Scientist: The starting design is an antibody Fv against a PilZ domain-containing protein from Leptolinea.

Target: MSDRRTLHRRHLIYYLKVYDRSTDELLGHLVDITEEGLMIVSESCYTEGQTFKMKMLLPREIEEKEQIEFDARCMWCRKDVNPSLFGVGFKFEYVDVLSRQIIFELIHEFGFSD

Starting design: VH: QVQLQQSGAELVRPGTSVKISCKASGYSFAINDTGWVKQRPGHGLEWIGDILNMNGIANYNEKFKGKATLTADTSSSTAYMQLSSLTSEDSAVYFCATELPRGYYWGQGTTLTVSS VL: DIQMTQSSSSFSVSLGDRTTITCKASEDIRNSLAWFQQKPGNAPRLLISGASFLRTGVPSRFSGSGSGKDYTLSITSLQTEDVATYYCQQKLRRPYTFGGGTKLEIK

How does it sit?

Colleague: All structures and binding effects here are computed, with no assay behind them. Numbering is sequential along each chain; H: and L: mark the heavy and light chains, and target residues have no prefix. The heavy chain lies against Y15, Y19, L26 and L85. Salt bridges join H:D33 to K17, L:R30 to E69 and L:R55 to E25.

Scientist: With that as the parent sequence, what do H:Y27F, L:G50N and L:F53Y do?

Colleague: H:Y27 grazes E43, L:G50 grazes T23 and D24, and L:F53 rests on T23 and E25. Computed binding holds level, so the parent sequence stays. L:N50 hydrogen-bonds to the backbone of R21 and S22, and L:Y53 to E25, perhaps only repaying the cost of displacing water.

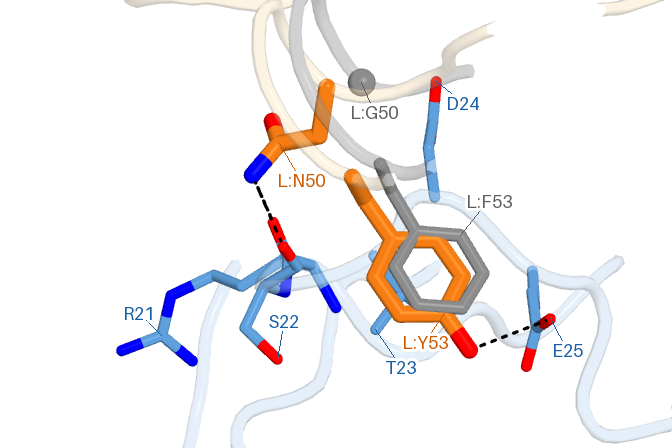
L:G50N and L:F53Y beside target R21 to E25, with old side chains gray, new ones orange and target residues blue. These views use one predicted model apiece and draw its polar contacts as dashes; the text goes by what most predictions agree on, which may be fewer bonds.

Scientist: What about H:M54F with L:R55K?

Colleague: H:M54 touches Y15, and L:R55 pairs with E25. Computed binding goes up, and both changes enter the parent sequence. H:F54 reaches H11, Y14 and Y15, L:K55 keeps the salt bridge, and L:S32 gains a hydrogen bond to D24. Broader aromatic packing may explain it, though neither change is isolated.

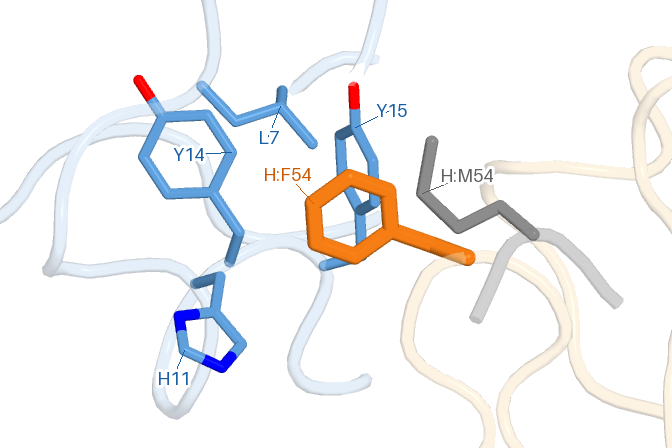
H:M54F with target H11, Y14 and Y15.

Scientist: And H:N32F with H:L52P?

Colleague: H:N32 hydrogen-bonds to H29, and H:L52 leans on Y15. The predicted loss is large. H:F32 meets L26, H29 and E43 but cannot make that bond, and H:P52 leaves Y15. Proline may also distort the loop, since H:F54 and H:N55 both lose H11.

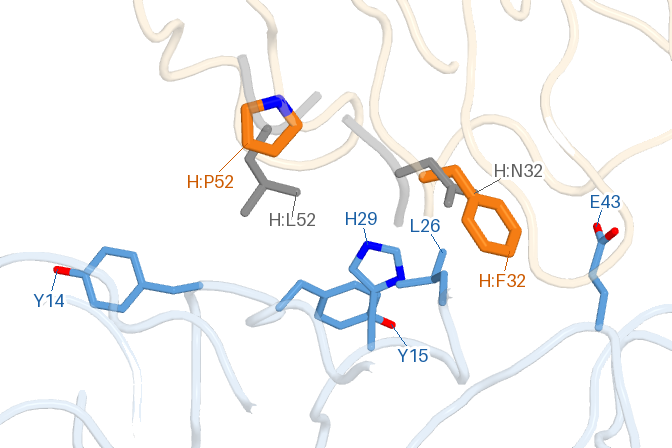
H:N32F and H:L52P with target Y15, L26, H29 and E43.

Scientist: How do L:R30Y and L:F53I fare?

Colleague: L:R30 pairs with E69, and L:F53 covers S22 and T23. Computed binding goes down. L:Y30 finds no lasting partner, and L:I53 keeps only T23. The missing charge pair and reduced packing could both contribute.

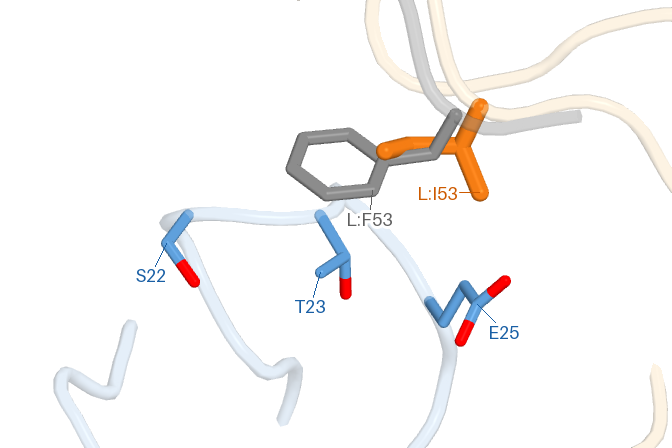
L:F53I with target S22, T23 and E25.

Scientist: What happens with H:E99V and H:P101L, in CDR-H3?

Colleague: H:E99 forms a salt bridge with K17, hydrogen-bonds to Y19 and lies against Y19 and L26; H:P101 also touches L26. This variant brings a large predicted loss and cannot be placed reliably on the target. Losing glutamate's polar contacts is a plausible cause, but there are no trustworthy new contacts to inspect.

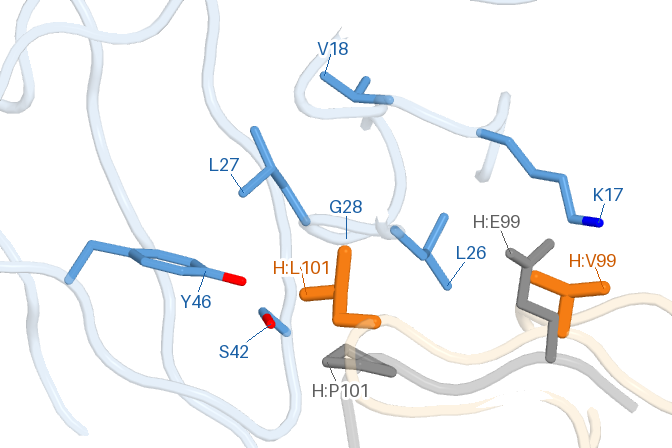
H:E99V and H:P101L laid onto the parent's pose, near target K17, L26 and Y46.

Scientist: And H:N32D with H:D33L?

Colleague: H:N32 bonds to H29, and H:D33 pairs with K17. Computed binding goes down sharply. H:D32 only skims K17 and H29, and H:L33 only skims K17. Apparently an acid one position along cannot stand in for the original pair.

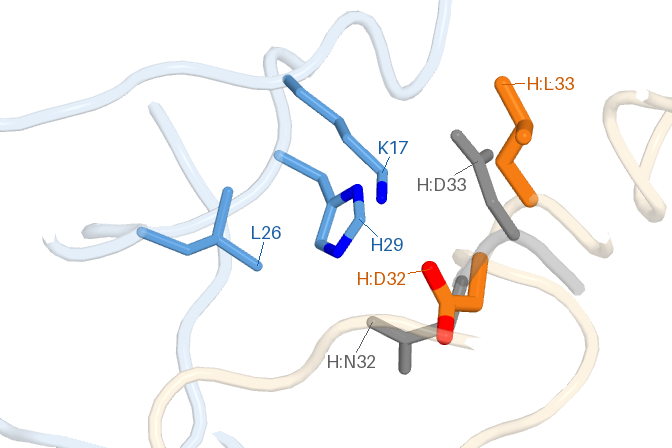
H:N32D and H:D33L with target K17, L26 and H29.

Scientist: What of L:F53Y with L:R93M?

Colleague: L:F53 sits on S22 and T23, while L:R93 brushes E66. Predicted binding is essentially unchanged, and neither change is kept. L:Y53 retains T23, and L:M93 has no stable contact. Both variants carrying this tyrosine suggest that its hydroxyl is tolerated.

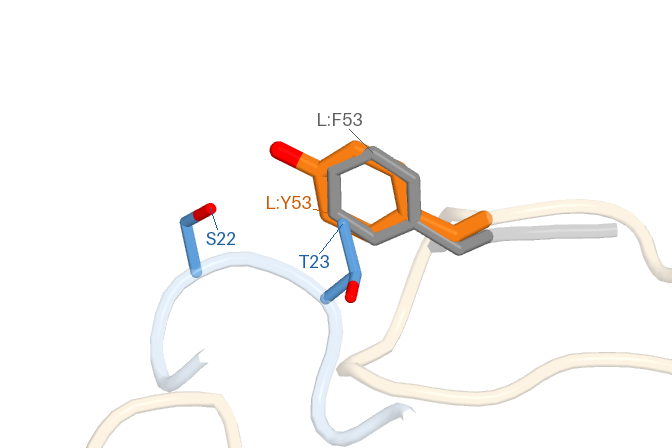
L:F53Y with target S22 and T23.

Scientist: How about H:S28L, H:F54W and L:R93K?

Colleague: H:S28 hydrogen-bonds to E43 and S84 and touches L85; H:F54 spans H11, Y14 and Y15; L:R93 brushes E66. The result is a predicted loss. L:K93 settles against E66, but H:L28 keeps only L85 and H:W54 only Y15. The larger heavy-chain residues may fit less well.

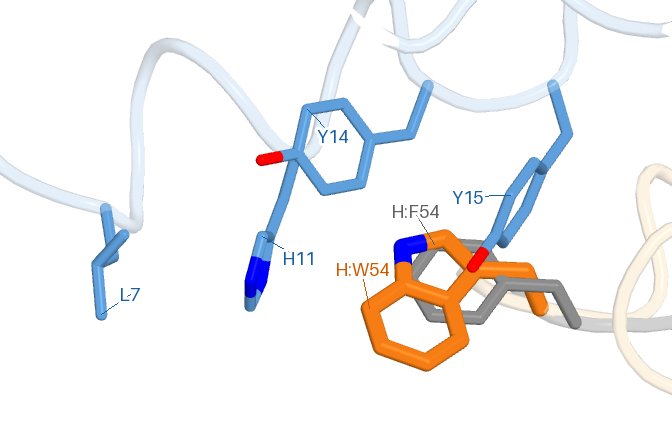
H:F54W with target H11, Y14 and Y15.

Scientist: And H:L52F, H:P101F and L:Y96F together?

Colleague: H:L52 rests on Y15 and H:P101 on L26, while L:Y96 grazes L57. Computed binding goes down. H:F52 meets L16 instead, H:F101 makes only glancing contacts, and L:F96 makes no steady ones. H:R102 also loses its salt bridge to E43, so the ring next door may disturb CDR-H3.

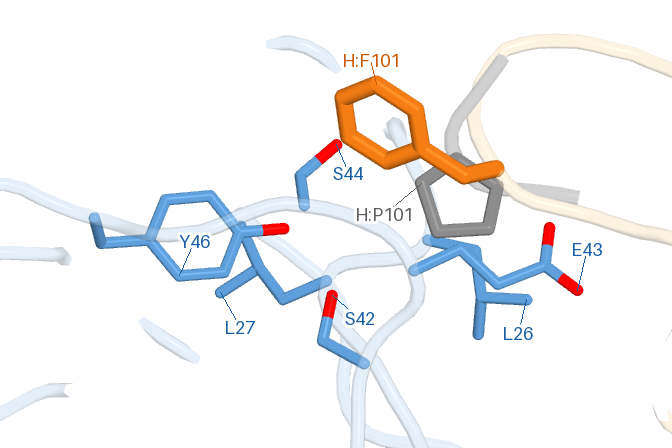
H:P101F with target L26, E43, S44 and Y46.

Scientist: What does L:K55D do alone?

Colleague: L:K55 pairs with E25, and replacing it gives a large predicted loss. L:D55 has no lasting contact, and the hydrogen bonds from L:S32 to D24 and L:S49 to T23 disappear. This acidic stretch probably repels aspartate, whereas lysine and arginine both complement it.

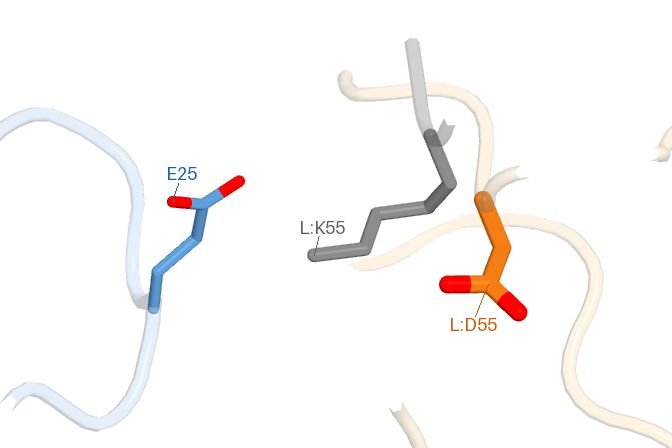
L:K55D with target E25.

Scientist: And H:E99N?

Colleague: The glutamate engages K17, Y19 and L26. Computed binding goes down steeply. H:N99 hardly reaches Y19, D24 and L26, and both the salt bridge and the hydrogen bond are gone. Polarity alone seems insufficient in a shorter, neutral side chain.

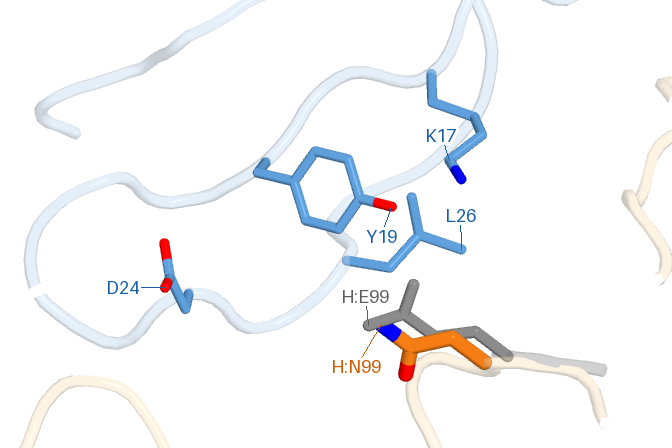
H:E99N with target K17, Y19, D24 and L26.

Scientist: What about H:Y27N, L:S32W and L:Y96F?

Colleague: H:Y27 grazes E43 and L:Y96 grazes L57, while L:S32 hydrogen-bonds to D24 and K55. This variant shows a predicted loss. H:N27 bonds to N82 and S84, L:W32 contacts Y19, K55, L57 and Q67, and L:F96 has no steady partner. However, the pose moves, and H:S28 loses L85 while H:N55 loses its bond to H11. Making room for tryptophan may cost more than the added contacts return.

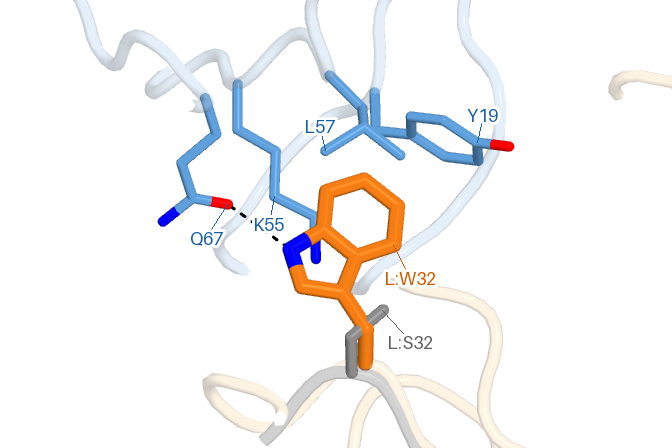
L:S32W with target Y19, K55, L57 and Q67, the parent laid onto the new pose.

Scientist: How does L:R94Y fare?

Colleague: L:R94 has only faint contact with L57 and E66. Computed binding goes down. L:Y94 finds no stable partner, the antibody shifts, L:R30 trades E69 for E66, and H:F54 loses H11. The local contacts do not explain the loss, which may be indirect.

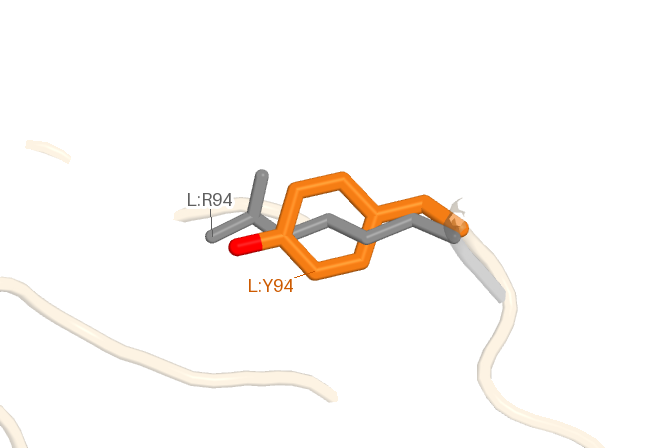
L:R94Y, the parent laid onto the new pose, with no target residue near enough to draw.

Scientist: And H:I31L?

Colleague: H:I31 nestles among Y15, H29 and L85, with a backbone hydrogen bond to H29. The swap gives a predicted loss. H:L31 keeps that bond but exchanges L85 for V41, while H:S28 loses its hold on E43 and L85. The two side chains are isomers, so the position of the branch probably matters.

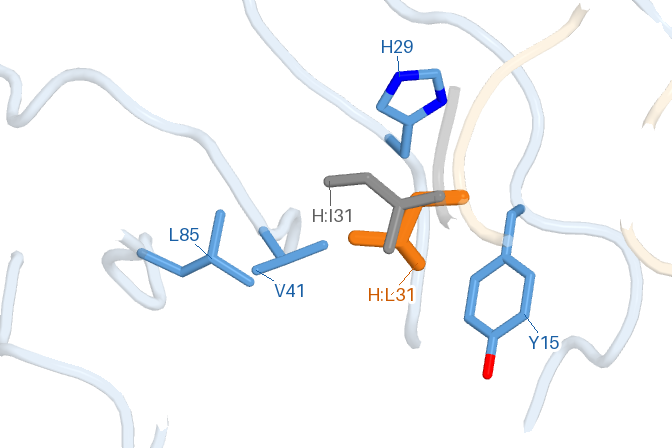
H:I31L with target Y15, H29, V41 and L85.

Scientist: What does H:P101G do?

Colleague: H:P101 lies against L26. Computed binding goes up, and glycine joins the parent sequence. H:G101 scarcely touches L26, but L:S49 and L:G50 now bond to D24 in place of L:S32, and L:R30 switches from E69 to E66. Removing proline's constraint may let the interface settle; glycine's own contacts do not account for the gain.

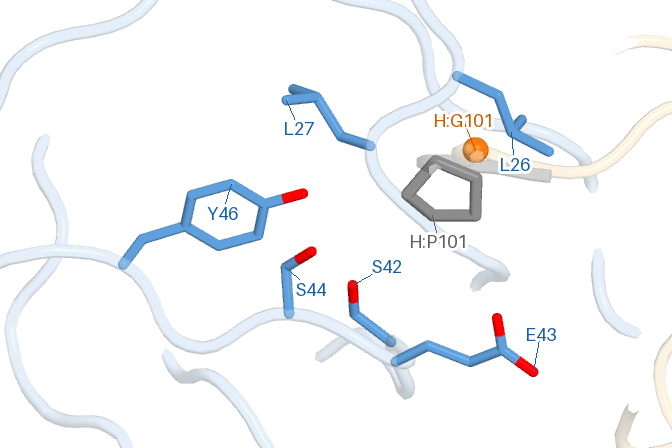
H:P101G with target L26, L27, S44 and Y46.

Scientist: And H:E99R on that background?

Colleague: H:E99 still pairs with K17 and bonds to Y19. The predicted loss is large, and no dependable pose emerges. A longer, positive side chain would probably be repelled by K17 and fit poorly beside Y19.

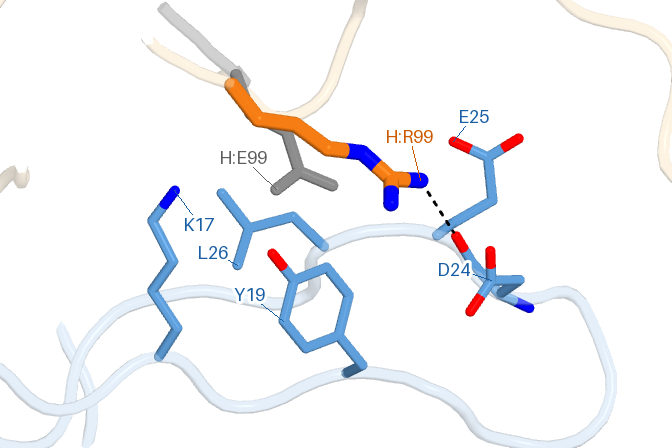
H:E99R with target K17, Y19 and L26.

Scientist: What about H:G101T, L:L92G and L:R94F?

Colleague: H:G101 skims L26, L:L92 skims E66, and L:R94 now has no steady contact. There is a predicted gain, and all three are carried forward. In a shifted pose, H:T101 lies against L26 and L27 and hydrogen-bonds to S44. L:G92 still skims E66, and L:F94 bonds to it through the backbone. L:R30 returns to E69, while H:E99 loses its K17 salt bridge but keeps Y19. Threonine's methyl and hydroxyl seem suited to this mixed surface, though the credit cannot be divided among the changes.

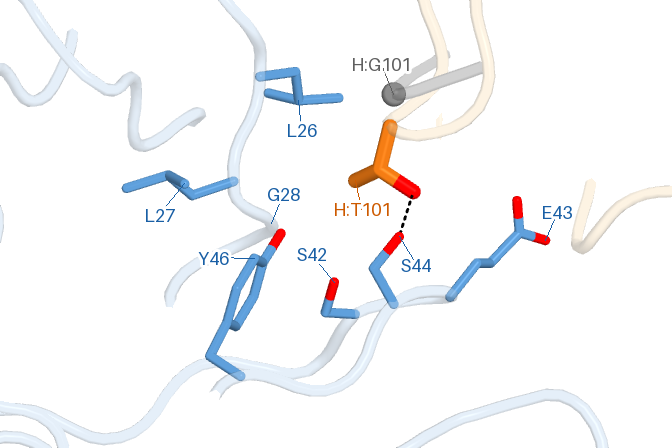
H:G101T with target L26, L27 and S44.

Scientist: And H:E99Y, H:R102H and L:S32R?

Colleague: H:E99 bonds to Y19 and touches L26, H:R102 pairs with E43, and L:S32 bonds to K55. Computed binding goes down a long way. H:Y99 contacts Y19 and E25, but its hydrogen bond goes to the D24 backbone, and H:H102 hardly reaches E43. L:R32 pairs with E69 while sitting near the positive R21 and K55. Lost polar contacts and charge repulsion probably add up.

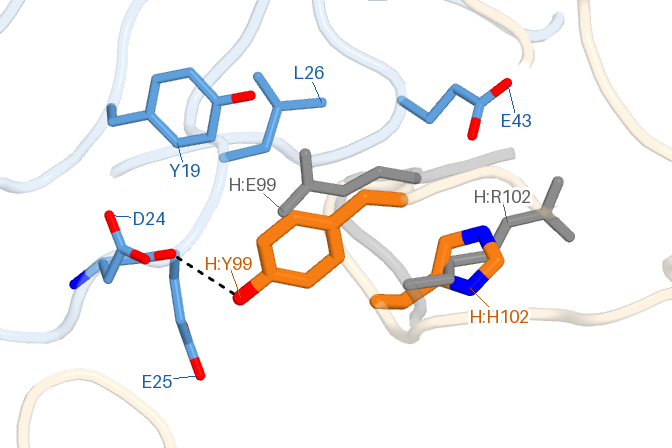
H:E99Y and H:R102H with target Y19, D24, E25 and E43.

Scientist: Which design comes out best overall?

Colleague: The one carrying H:M54F, H:P101T, L:R55K, L:L92G and L:R94F. It shows a large predicted gain over the start, with a confidently modelled interface.

Final design: VH: QVQLQQSGAELVRPGTSVKISCKASGYSFAINDTGWVKQRPGHGLEWIGDILNFNGIANYNEKFKGKATLTADTSSSTAYMQLSSLTSEDSAVYFCATELTRGYYWGQGTTLTVSS VL: DIQMTQSSSSFSVSLGDRTTITCKASEDIRNSLAWFQQKPGNAPRLLISGASFLKTGVPSRFSGSGSGKDYTLSITSLQTEDVATYYCQQKGRFPYTFGGGTKLEIK

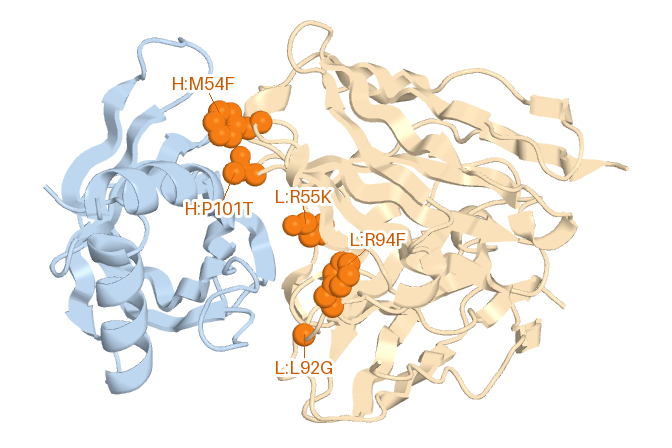
The whole final complex, with the target pale blue, the binder pale orange and side chains that differ from the start as orange spheres.

Scientist: So what does this target want from a binder?

Colleague: The predictions favor matching its charges patch by patch: an acid at H:33 for K17, and positive residues at L:55, L:30 and H:102 for E25, E69 and E43. Of these, only L:55 is tested alone. They also favor glutamate at H:99, where every variant with a replacement brings a large predicted loss. Its reach and hydrogen bond to Y19 may matter most, since the best design lacks its salt bridge.

Around Y15, they favor hydrophobic residues of particular shapes: isoleucine at H:31, leucine at H:52 and phenylalanine at H:54. Small polar residues at H:28, H:32 and L:32 supply hydrogen bonds, glycine or threonine suits H:101, and L:53 accepts phenylalanine or tyrosine.

They argue against an acid facing E25, a base facing K17 and, less certainly because those changes come in groups, proline at H:52 or bulky residues at H:28, H:101 and L:32. Added contacts are worth judging across the whole interface, because predicted binding can fall when they displace existing ones.